The target is an Inovirus Gp2 family protein from the Vibrio orientalis group.

Target sequence: MKGVSTKQVWKFKGHFLKVCSGHLGWHPKIIKMFAQQVDLALQSLKSIVAIRFEVFVAEFTKDNAVISYLRRTIVRHLRRSFENLVIGYLWVREQGVGPKQHYHWVLFVDGKRVSKQRLKGMLKELFSRLPFYTLRLTKNGSFLVKNVGDKQFKKLIYRTSYLAKTRTKETCPEGVHDYGVSRLTSSIRER

Starting nanobody, numbered sequentially like the target: QVQLQESGGGLVQAGGSLRLSCAASGQTYTINTVGWFRQAPGKEREFVALINREFGPTYYADSVQGRFTISRDNAETTVYLQMNSLKPEDTAVYYCAATEFVNARSPELYDYWGQGTQVTVSS

Predicted starting complex, target first:
């Protein structure tokens, strides 16, 4: 099974991180890409606020255009209130037991500019105006991370690793067909 | 746990009006969306209207747009469905439902359901 690990612990930048590794394993590449985005953000920011949520769509679609549109809409919404806000994310598409796909998300922002409560409120406000999309905020799904390897970082990675679990439905051993990760670069330095 | 109780159903002539009420009790602070659904004999339960708790936007099925209005009281414990210009096609059991999801339209996303109230529109 290429690209899949069954290990319950993952090492990142010298830190040992527990991951959600069910019997079918998980995809380290996806989590590594996300963790690298968090690390890059924390090189310039004192903290990030991250939030885990799920998105349901009104109709099945074969491609991910609807989630790409949503991503741009979320970013625009947040930056309308917070100019040049550093924003990062991971989303993973899942086909559950129903006829329609849904998406697991982790979104993070500059934690000195946006609180957990403000971020949740802004998402609820936005989704209430988007009839194609339904939002579920995940219980205990927000994190204030100050450093790679701190307790909150480890919790964030553990909860995010669930998004990268290998799935049995409609999938081969790779398990995860579609995902999107933010592309923050060193250009987010110095504001 | 949330409990929902519908009231206000009944028999009305075409062109008439009814107002349905949905009283919520229990741990209502966990609820982000309240919706009305209806089920006519031999048909699947269908979306009628929804209201989101904190950000008051309302949404309606195309078949009722302009005729039905969903609203809630100031204490947010009771949700109403004002049904005007009723047609025989509106005959159904109407259900109030509640969910933690924001902006949910599909019945499978709703966790709590009332027992239903019958609305019959005669021609």
């Amino acid at each position: 099974m290429k690209g899949v690990s069954t290990k319950q612990v993952w090492k990142f930048k010298g830190h040992f991180l527990k991951v959600c590794s069910g019997h079918l394993g998980w995809h380290p590449k996806i989590i590594k890409m996300f963790a690298q985005q968090v690390d890059l953000a924390l090189q310039s920011l004192k903290s990030i606020v991250a939030i885990r949520f799920e998105v349901f769509v009104a109709e099945f679609t074969k491609d991910n255009a609807v989630i790409s549109y949503l991503r741009r809409t979320i970013v625009r919404h947040l930056r309308r209130s917070f100019e040049n806000l550093v924003i990062g994310y991971l989303w993973v598409r899942e086909q559950g037991v129903g006829p329609k796909q849904h998406y697991h998300w982790v979104l993070f922002v500059d934690g000195k500019r946006v609180s957990k409560q403000r971020l949740k409120g802004m998402l609820k406000e936005l989704f209430s105006r988007l009839p194609f999309y339904t939002l579920r905020l995940t219980k205990n799904g927000s994190f204030l991370v100050k450093n790679v390897g701190d307790k909150q970082f480890k919790k964030l990675i553990y909860r995010t690793s669930y998004l990268a679990k290998t799935r049995t439905k409609e999938t081969c051993p790779e398990g995860v067909h579609d995902y999107g990760v933010s592309r923050l670069t060193s250009s987010i330095r110095e504001r | 746990q949330v409990q929902l109780q519908e009231s206000g159903g009944g028999l009305v002539q075409a062109g008439g009006s009814l107002r349905l009420s949905c009283a919520a009790s229990g741990q209502t602070y966990t609820i982000n969306t309240v919706g009305w659904f209806r089920q006519a004999p031999g048909k699947e339960r269908e979306f009628v209207a929804l209201i989101n708790r904190e950000f008051g936007p309302t949404y309606y099925a195309d078949s009722v747009q302009g005729r039905f209005t969903i609203s809630r009281d100031n204490a947010e414990t009771t949700v109403y469905l004002q049904m005007n210009s009723l047609k025989p096609e509106d005959t159904a059991v109407y259900y109030c439902a509640a969910t933690e999801f924001v902006n949910a339209r599909s019945p499978e996303l709703y966790d709590y359901w009332g027992q239903g109230t019958q609305v019959t529109v005669s021609s």

Every structure and binding outcome here is a computer prediction, not a laboratory measurement.

True or false: swapping the binder's Phe101 to Tyr strengthens predicted binding? True, and Tyr101 enters the working design. Both rings pack from CDR3 against the target's Phe56, Thr134 and Arg136. The added hydroxyl may suit this partly polar patch, but no new contact explains the gain.

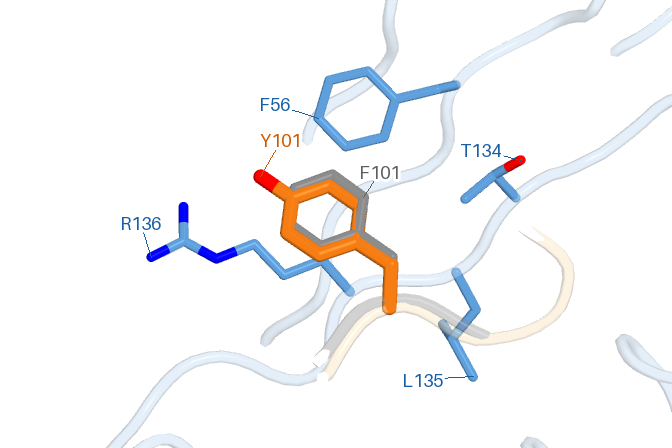
Phe101 to Tyr beside Phe56, Thr134 and Arg136, with the old side chain gray, the new one orange and target residues blue. The close-ups each come from a single predicted structure, whose polar contacts are dashed; a bond that most other predictions lack is treated as absent in the text.

Is it correct to say that Tyr101 to Phe with Asn103 to Gly outperforms the working design? No, it is predicted to do far worse. Position 101 keeps its partners, though the swap undoes the previous step. Asn103, also in CDR3, hydrogen-bonds to the target's Leu130 backbone and, through its own backbone, to Thr134. Glycine only grazes Thr134, so both swaps may contribute.

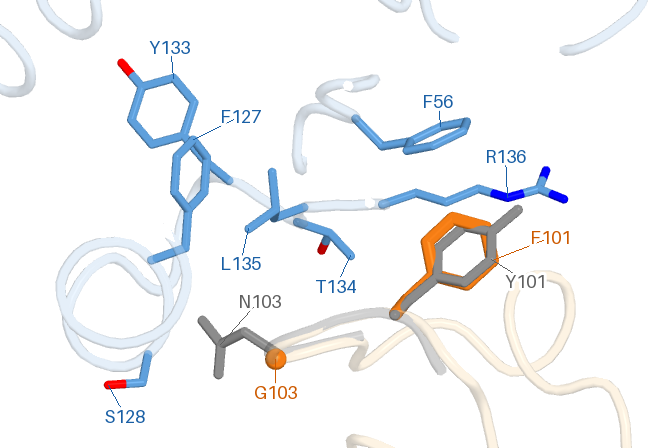
Tyr101 to Phe and Asn103 to Gly, with the target's Phe56, Thr134 and Arg136.

Does Asn52 to Ser, in CDR2, make the modelled binding tighter or looser? Looser. Asparagine rests against the target's Ser128, which the shorter serine hardly reaches. The binder's Arg105 also loses a hydrogen bond to the target's Pro131 backbone, and its Leu109 leaves the target's Phe56, suggesting a wider shift.

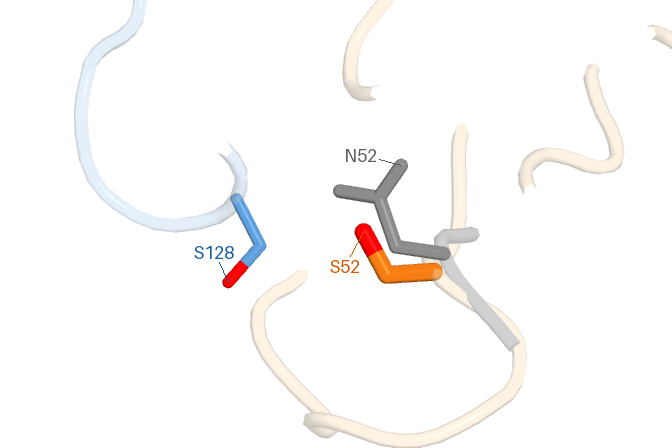
Asn52 to Ser beside the target's Ser128.

Would you expect Glu100 to Asp with Asn103 to Gly to push affinity up or down? Far down, by prediction. Aspartate keeps the charge at this CDR3 position but seems too short to keep the salt bridge to the target's Arg136. Gly103 again gives up the hydrogen bonds to Leu130 and Thr134. A new bond from the binder's Tyr101 to Arg136 does not compensate.

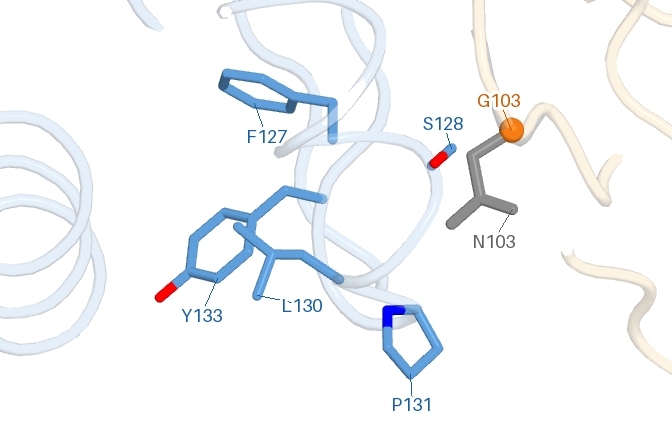
Asn103 to Gly near the target's Phe127, Leu130 and Tyr133.

True or false: Leu109 to Phe, in CDR3, improves computed binding? True, so Phe109 is carried forward. Leucine lies against the target's Phe56 and Thr134, while phenylalanine settles on Phe56 alone. Two aromatic rings may fit together well enough to outweigh the lost contact.

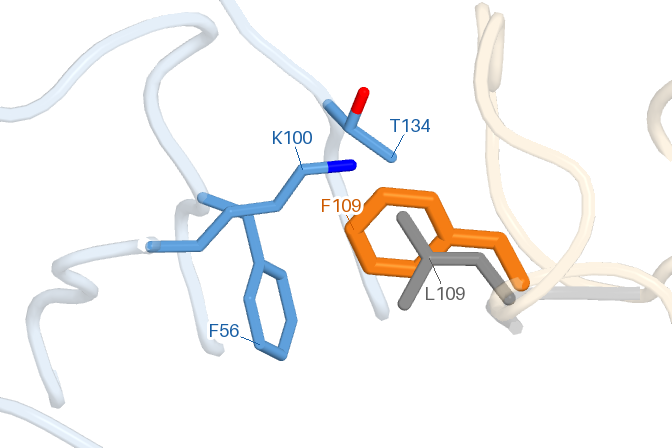
Leu109 to Phe with the target's Phe56 and Thr134.

Can Pro57 to Asp, Tyr59 to Arg and Asn103 to Asp together beat the working design? No, the prediction is far worse, with no reliable placement of the binder. In CDR2, Pro57 had skimmed the target's Ser128 and Arg129, while Tyr59 bonded to the Ser128 backbone and leaned on Pro131. Asn103 had bonded to the backbone of Phe127 and Leu130. Aspartate cannot donate such hydrogen bonds, but with three new charges the cause stays open.

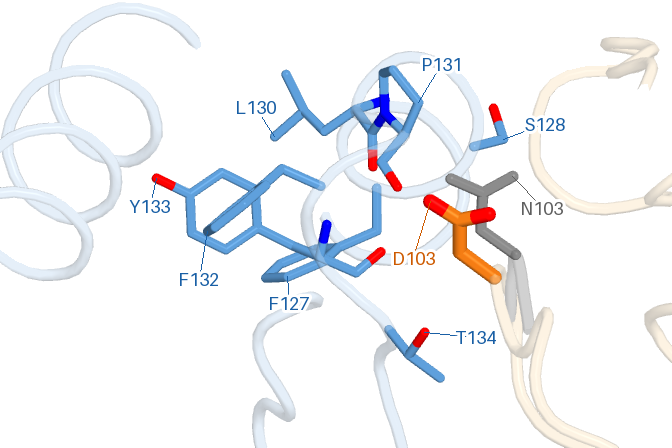
Asn103 to Asp, laid onto the earlier design's pose, near the target's Phe127 and Leu130.

With Gly56 to Ala and Phe109 to Ile, is the predicted grip tighter or looser? Much looser. The binder's position 56, in CDR2, only brushes the target's Ser128 either way. Ile109 loses the target's Phe56 and scarcely meets Thr134. That lost packing is a plausible cause, although replacing a flexible glycine could also strain CDR2.

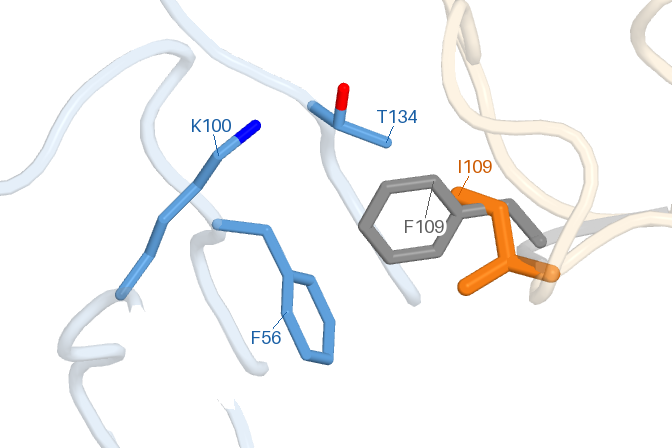
Phe109 to Ile with the target's Phe56 and Thr134.

Which way do Ser106 to Pro and Asp111 to Ser move the computed affinity? Up, and both CDR3 swaps stay. Ser106 gives up a hydrogen bond to the target's Lys100, and neither new residue touches the target steadily. The contacts do not explain this gain, though proline may stiffen the loop in a useful shape.

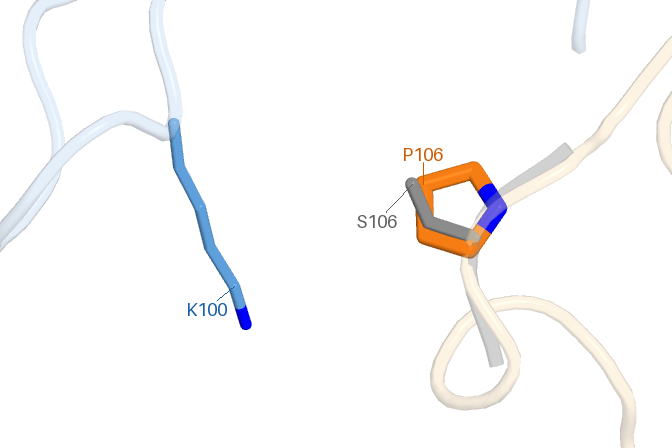
Ser106 to Pro near the target's Lys100.

True or false: Thr30 to Ile, Arg53 to Trp and Tyr101 to Leu strengthen predicted binding? True, and all three join the working design. Positions 30, in CDR1, and 53, in CDR2, have no lasting target contact before or after. Leu101 keeps the target's Thr134 and Arg136 but releases Phe56.

Elsewhere, the binder's Asn52 gains a hydrogen bond to the Ser128 backbone, while its Asn32 loses one to Lys124 and its Glu100 loses the bridge to Arg136. No single swap can take the credit.

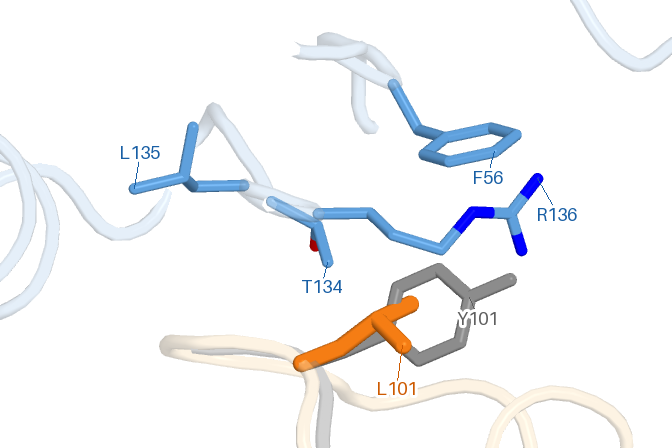
Tyr101 to Leu with the target's Phe56, Thr134 and Arg136.

Would it be correct to say that Asn52 to Ser, Pro57 to Thr and Leu101 to Met improve on the working design? No, predicted performance is on par, and the swaps are dropped. Ser52 loses the hydrogen bond to the target's Ser128, while Thr57 sits against that residue as proline did. Met101 reaches the target's Phe56, and the binder's Tyr59 gains a bond to the Arg129 backbone. These gains may offset a serine that hurt on its own.

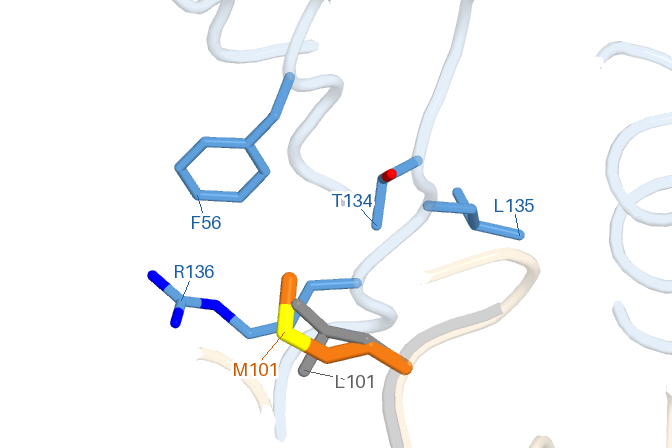
Leu101 to Met with the target's Phe56, Thr134 and Arg136.

Does Phe55 to Tyr, in CDR2, tighten or loosen the modelled binding? Neither, so Phe55 stays. Both rings lie on the target's helix at Lys124 and Glu125. Tyrosine adds a hydrogen bond to the Gly121 backbone but loses Ser128, and the binder's Glu54 loses its salt bridge to Lys124. It looks like an even trade.

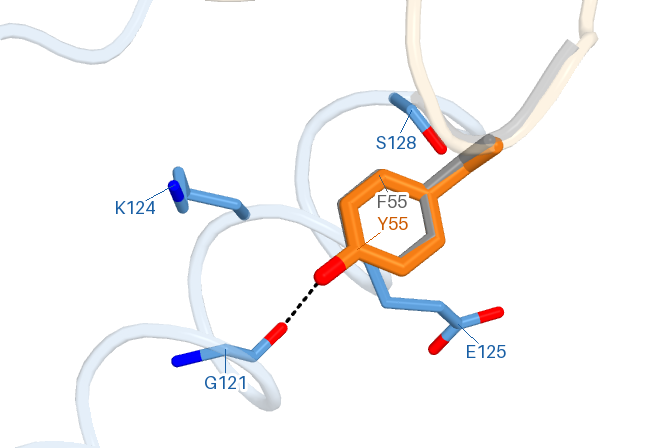
Phe55 to Tyr with the target's Gly121, Lys124, Glu125 and Ser128.

Do Asn52 to Leu and Asn103 to Met send affinity up or down? Down, in the prediction. Leu52 still touches the target's Ser128, and Met103 nestles against Ser128, Leu130 and Pro131 while keeping its backbone bond to Thr134. But the asparagines' hydrogen bonds to the backbone of Ser128, Phe127 and Leu130 are gone. Greasy contact seems a poor substitute here.

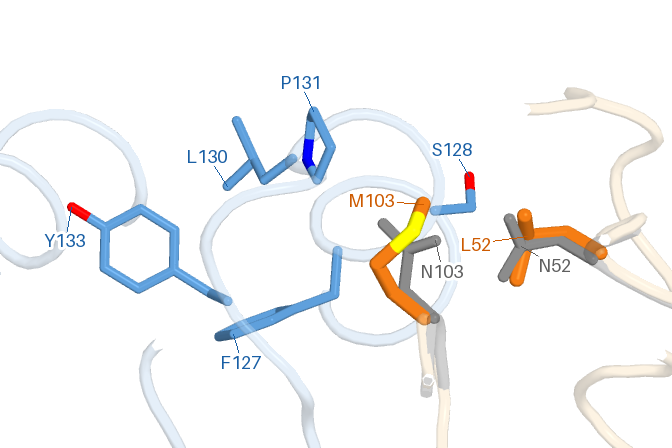
Asn52 to Leu and Asn103 to Met near the target's Phe127, Ser128, Leu130 and Pro131.

True or false: Leu101 to Val strengthens computed binding? False; it is essentially unchanged, and leucine remains. The smaller valine keeps the target's Arg136 but loses Thr134. Among other shifts, the binder's Asn103 gains a bond to the Tyr133 backbone and its Glu54 loses the bridge to Lys124. Position 101 appears to tolerate some loss of bulk.

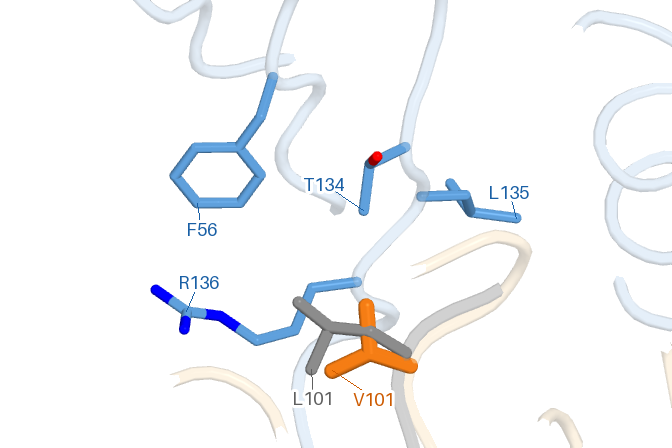
Leu101 to Val with the target's Thr134 and Arg136.

Does Leu101 to Tyr with Ala104 to Tyr outperform the working design? No, it is predicted to fall far short. Tyr101 regains the target's Phe56, and the Glu100 bridge to Arg136 returns. Tyr104, also in CDR3, presses on Thr134, which alanine hardly touched. Yet the binder's Phe109 loses Thr134 and its Asn52 loses the bond to Ser128. Since Tyr101 served well earlier, crowding at 104 is a reasonable but unproven explanation.

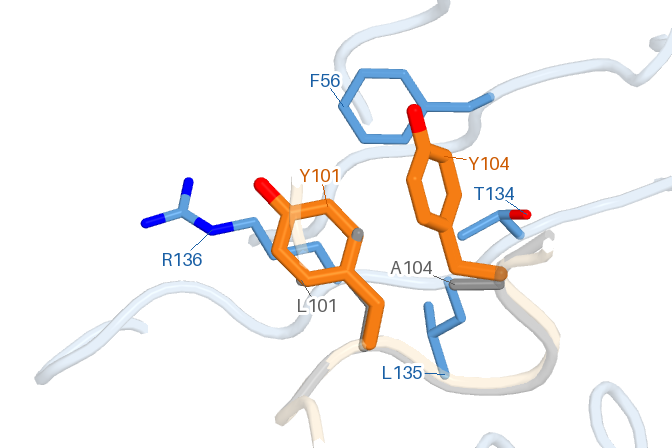
Leu101 to Tyr and Ala104 to Tyr with the target's Phe56, Thr134 and Arg136.

Taken together, do Asn32 to Gln, Glu54 to Asn and Phe55 to Glu make predicted binding tighter or looser? Looser. Gln32, in CDR1, makes fuller contact with the target's Lys124, but neutral Asn54 forfeits the salt bridge to it. Glu55 loses the ring's packing on Lys124, Glu125 and Ser128, and may be repelled by Glu125. The bridge also vanishes in steps that cost nothing, which points more toward the missing ring.

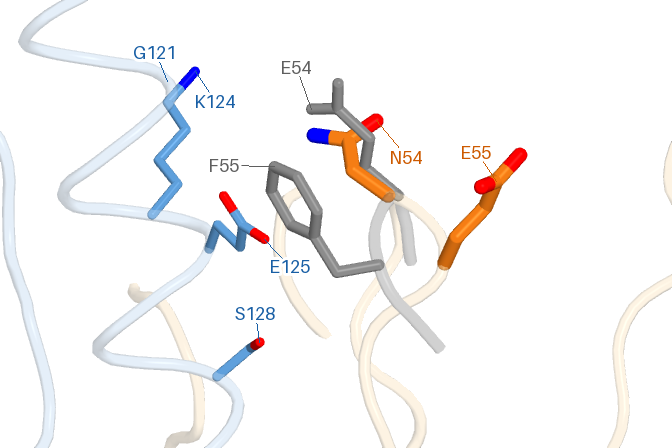
Glu54 to Asn and Phe55 to Glu near the target's Lys124, Glu125 and Ser128.

Would Glu108 to Gly, in CDR3, raise or lower the expected affinity? Neither, it seems, and Glu108 is kept. Glycine gives up a salt bridge to the target's Lys100 and makes no steady contact in its place. That charge pair probably contributes little.

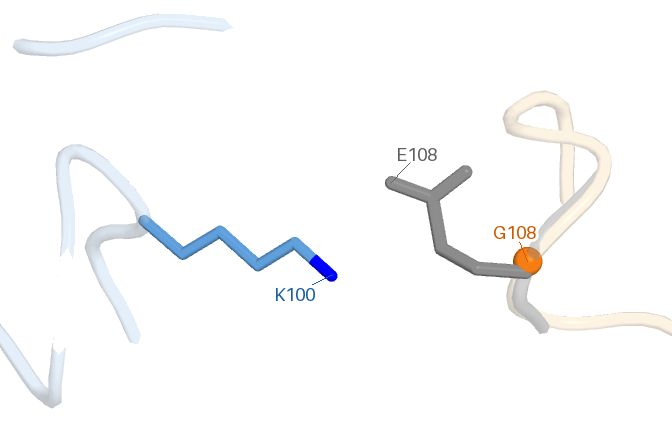
Glu108 to Gly near the target's Lys100.

The best design is therefore the one from step nine, carrying Ile30, Trp53, Leu101, Pro106, Phe109 and Ser111. It is predicted to bind far better than the start, with a confidently modelled interface.

Final sequence: QVQLQESGGGLVQAGGSLRLSCAASGQTYIINTVGWFRQAPGKEREFVALINWEFGPTYYADSVQGRFTISRDNAETTVYLQMNSLKPEDTAVYYCAATELVNARPPEFYSYWGQGTQVTVSS

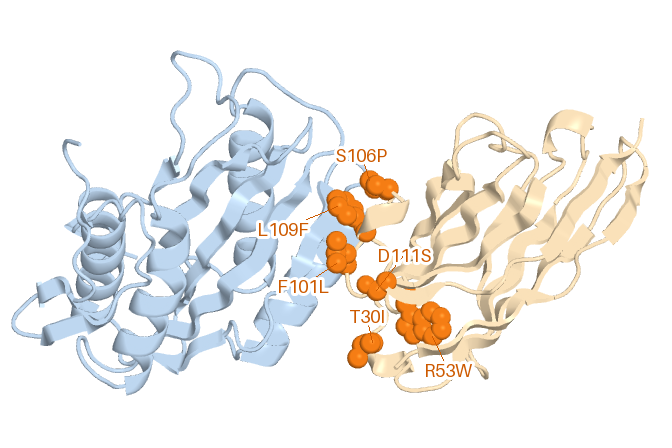
The final complex, with the target pale blue, the binder pale orange and side chains that differ from the start as orange spheres.

So what does this target want from a binder? The predictions favor Asn103, bonded to the target's backbone at Phe127 and Leu130, and Asn52 and Tyr59, bonded to the backbone of Ser128. The binder's Val102, never varied, packs against the target's helix and pairs backbone to backbone with Leu135. Aromatic rings are favored at binder position 109, against the target's Phe56, and at 55, along Lys124 and Glu125. Position 101, beside Arg136, accepts several largely hydrophobic side chains, and individual salt bridges look dispensable.

The predictions disfavor serine at 52 on its own and, with the caution that these came in combinations, any tested replacement of Asn103, glutamate at 55, tyrosine at 104 and isoleucine at 109.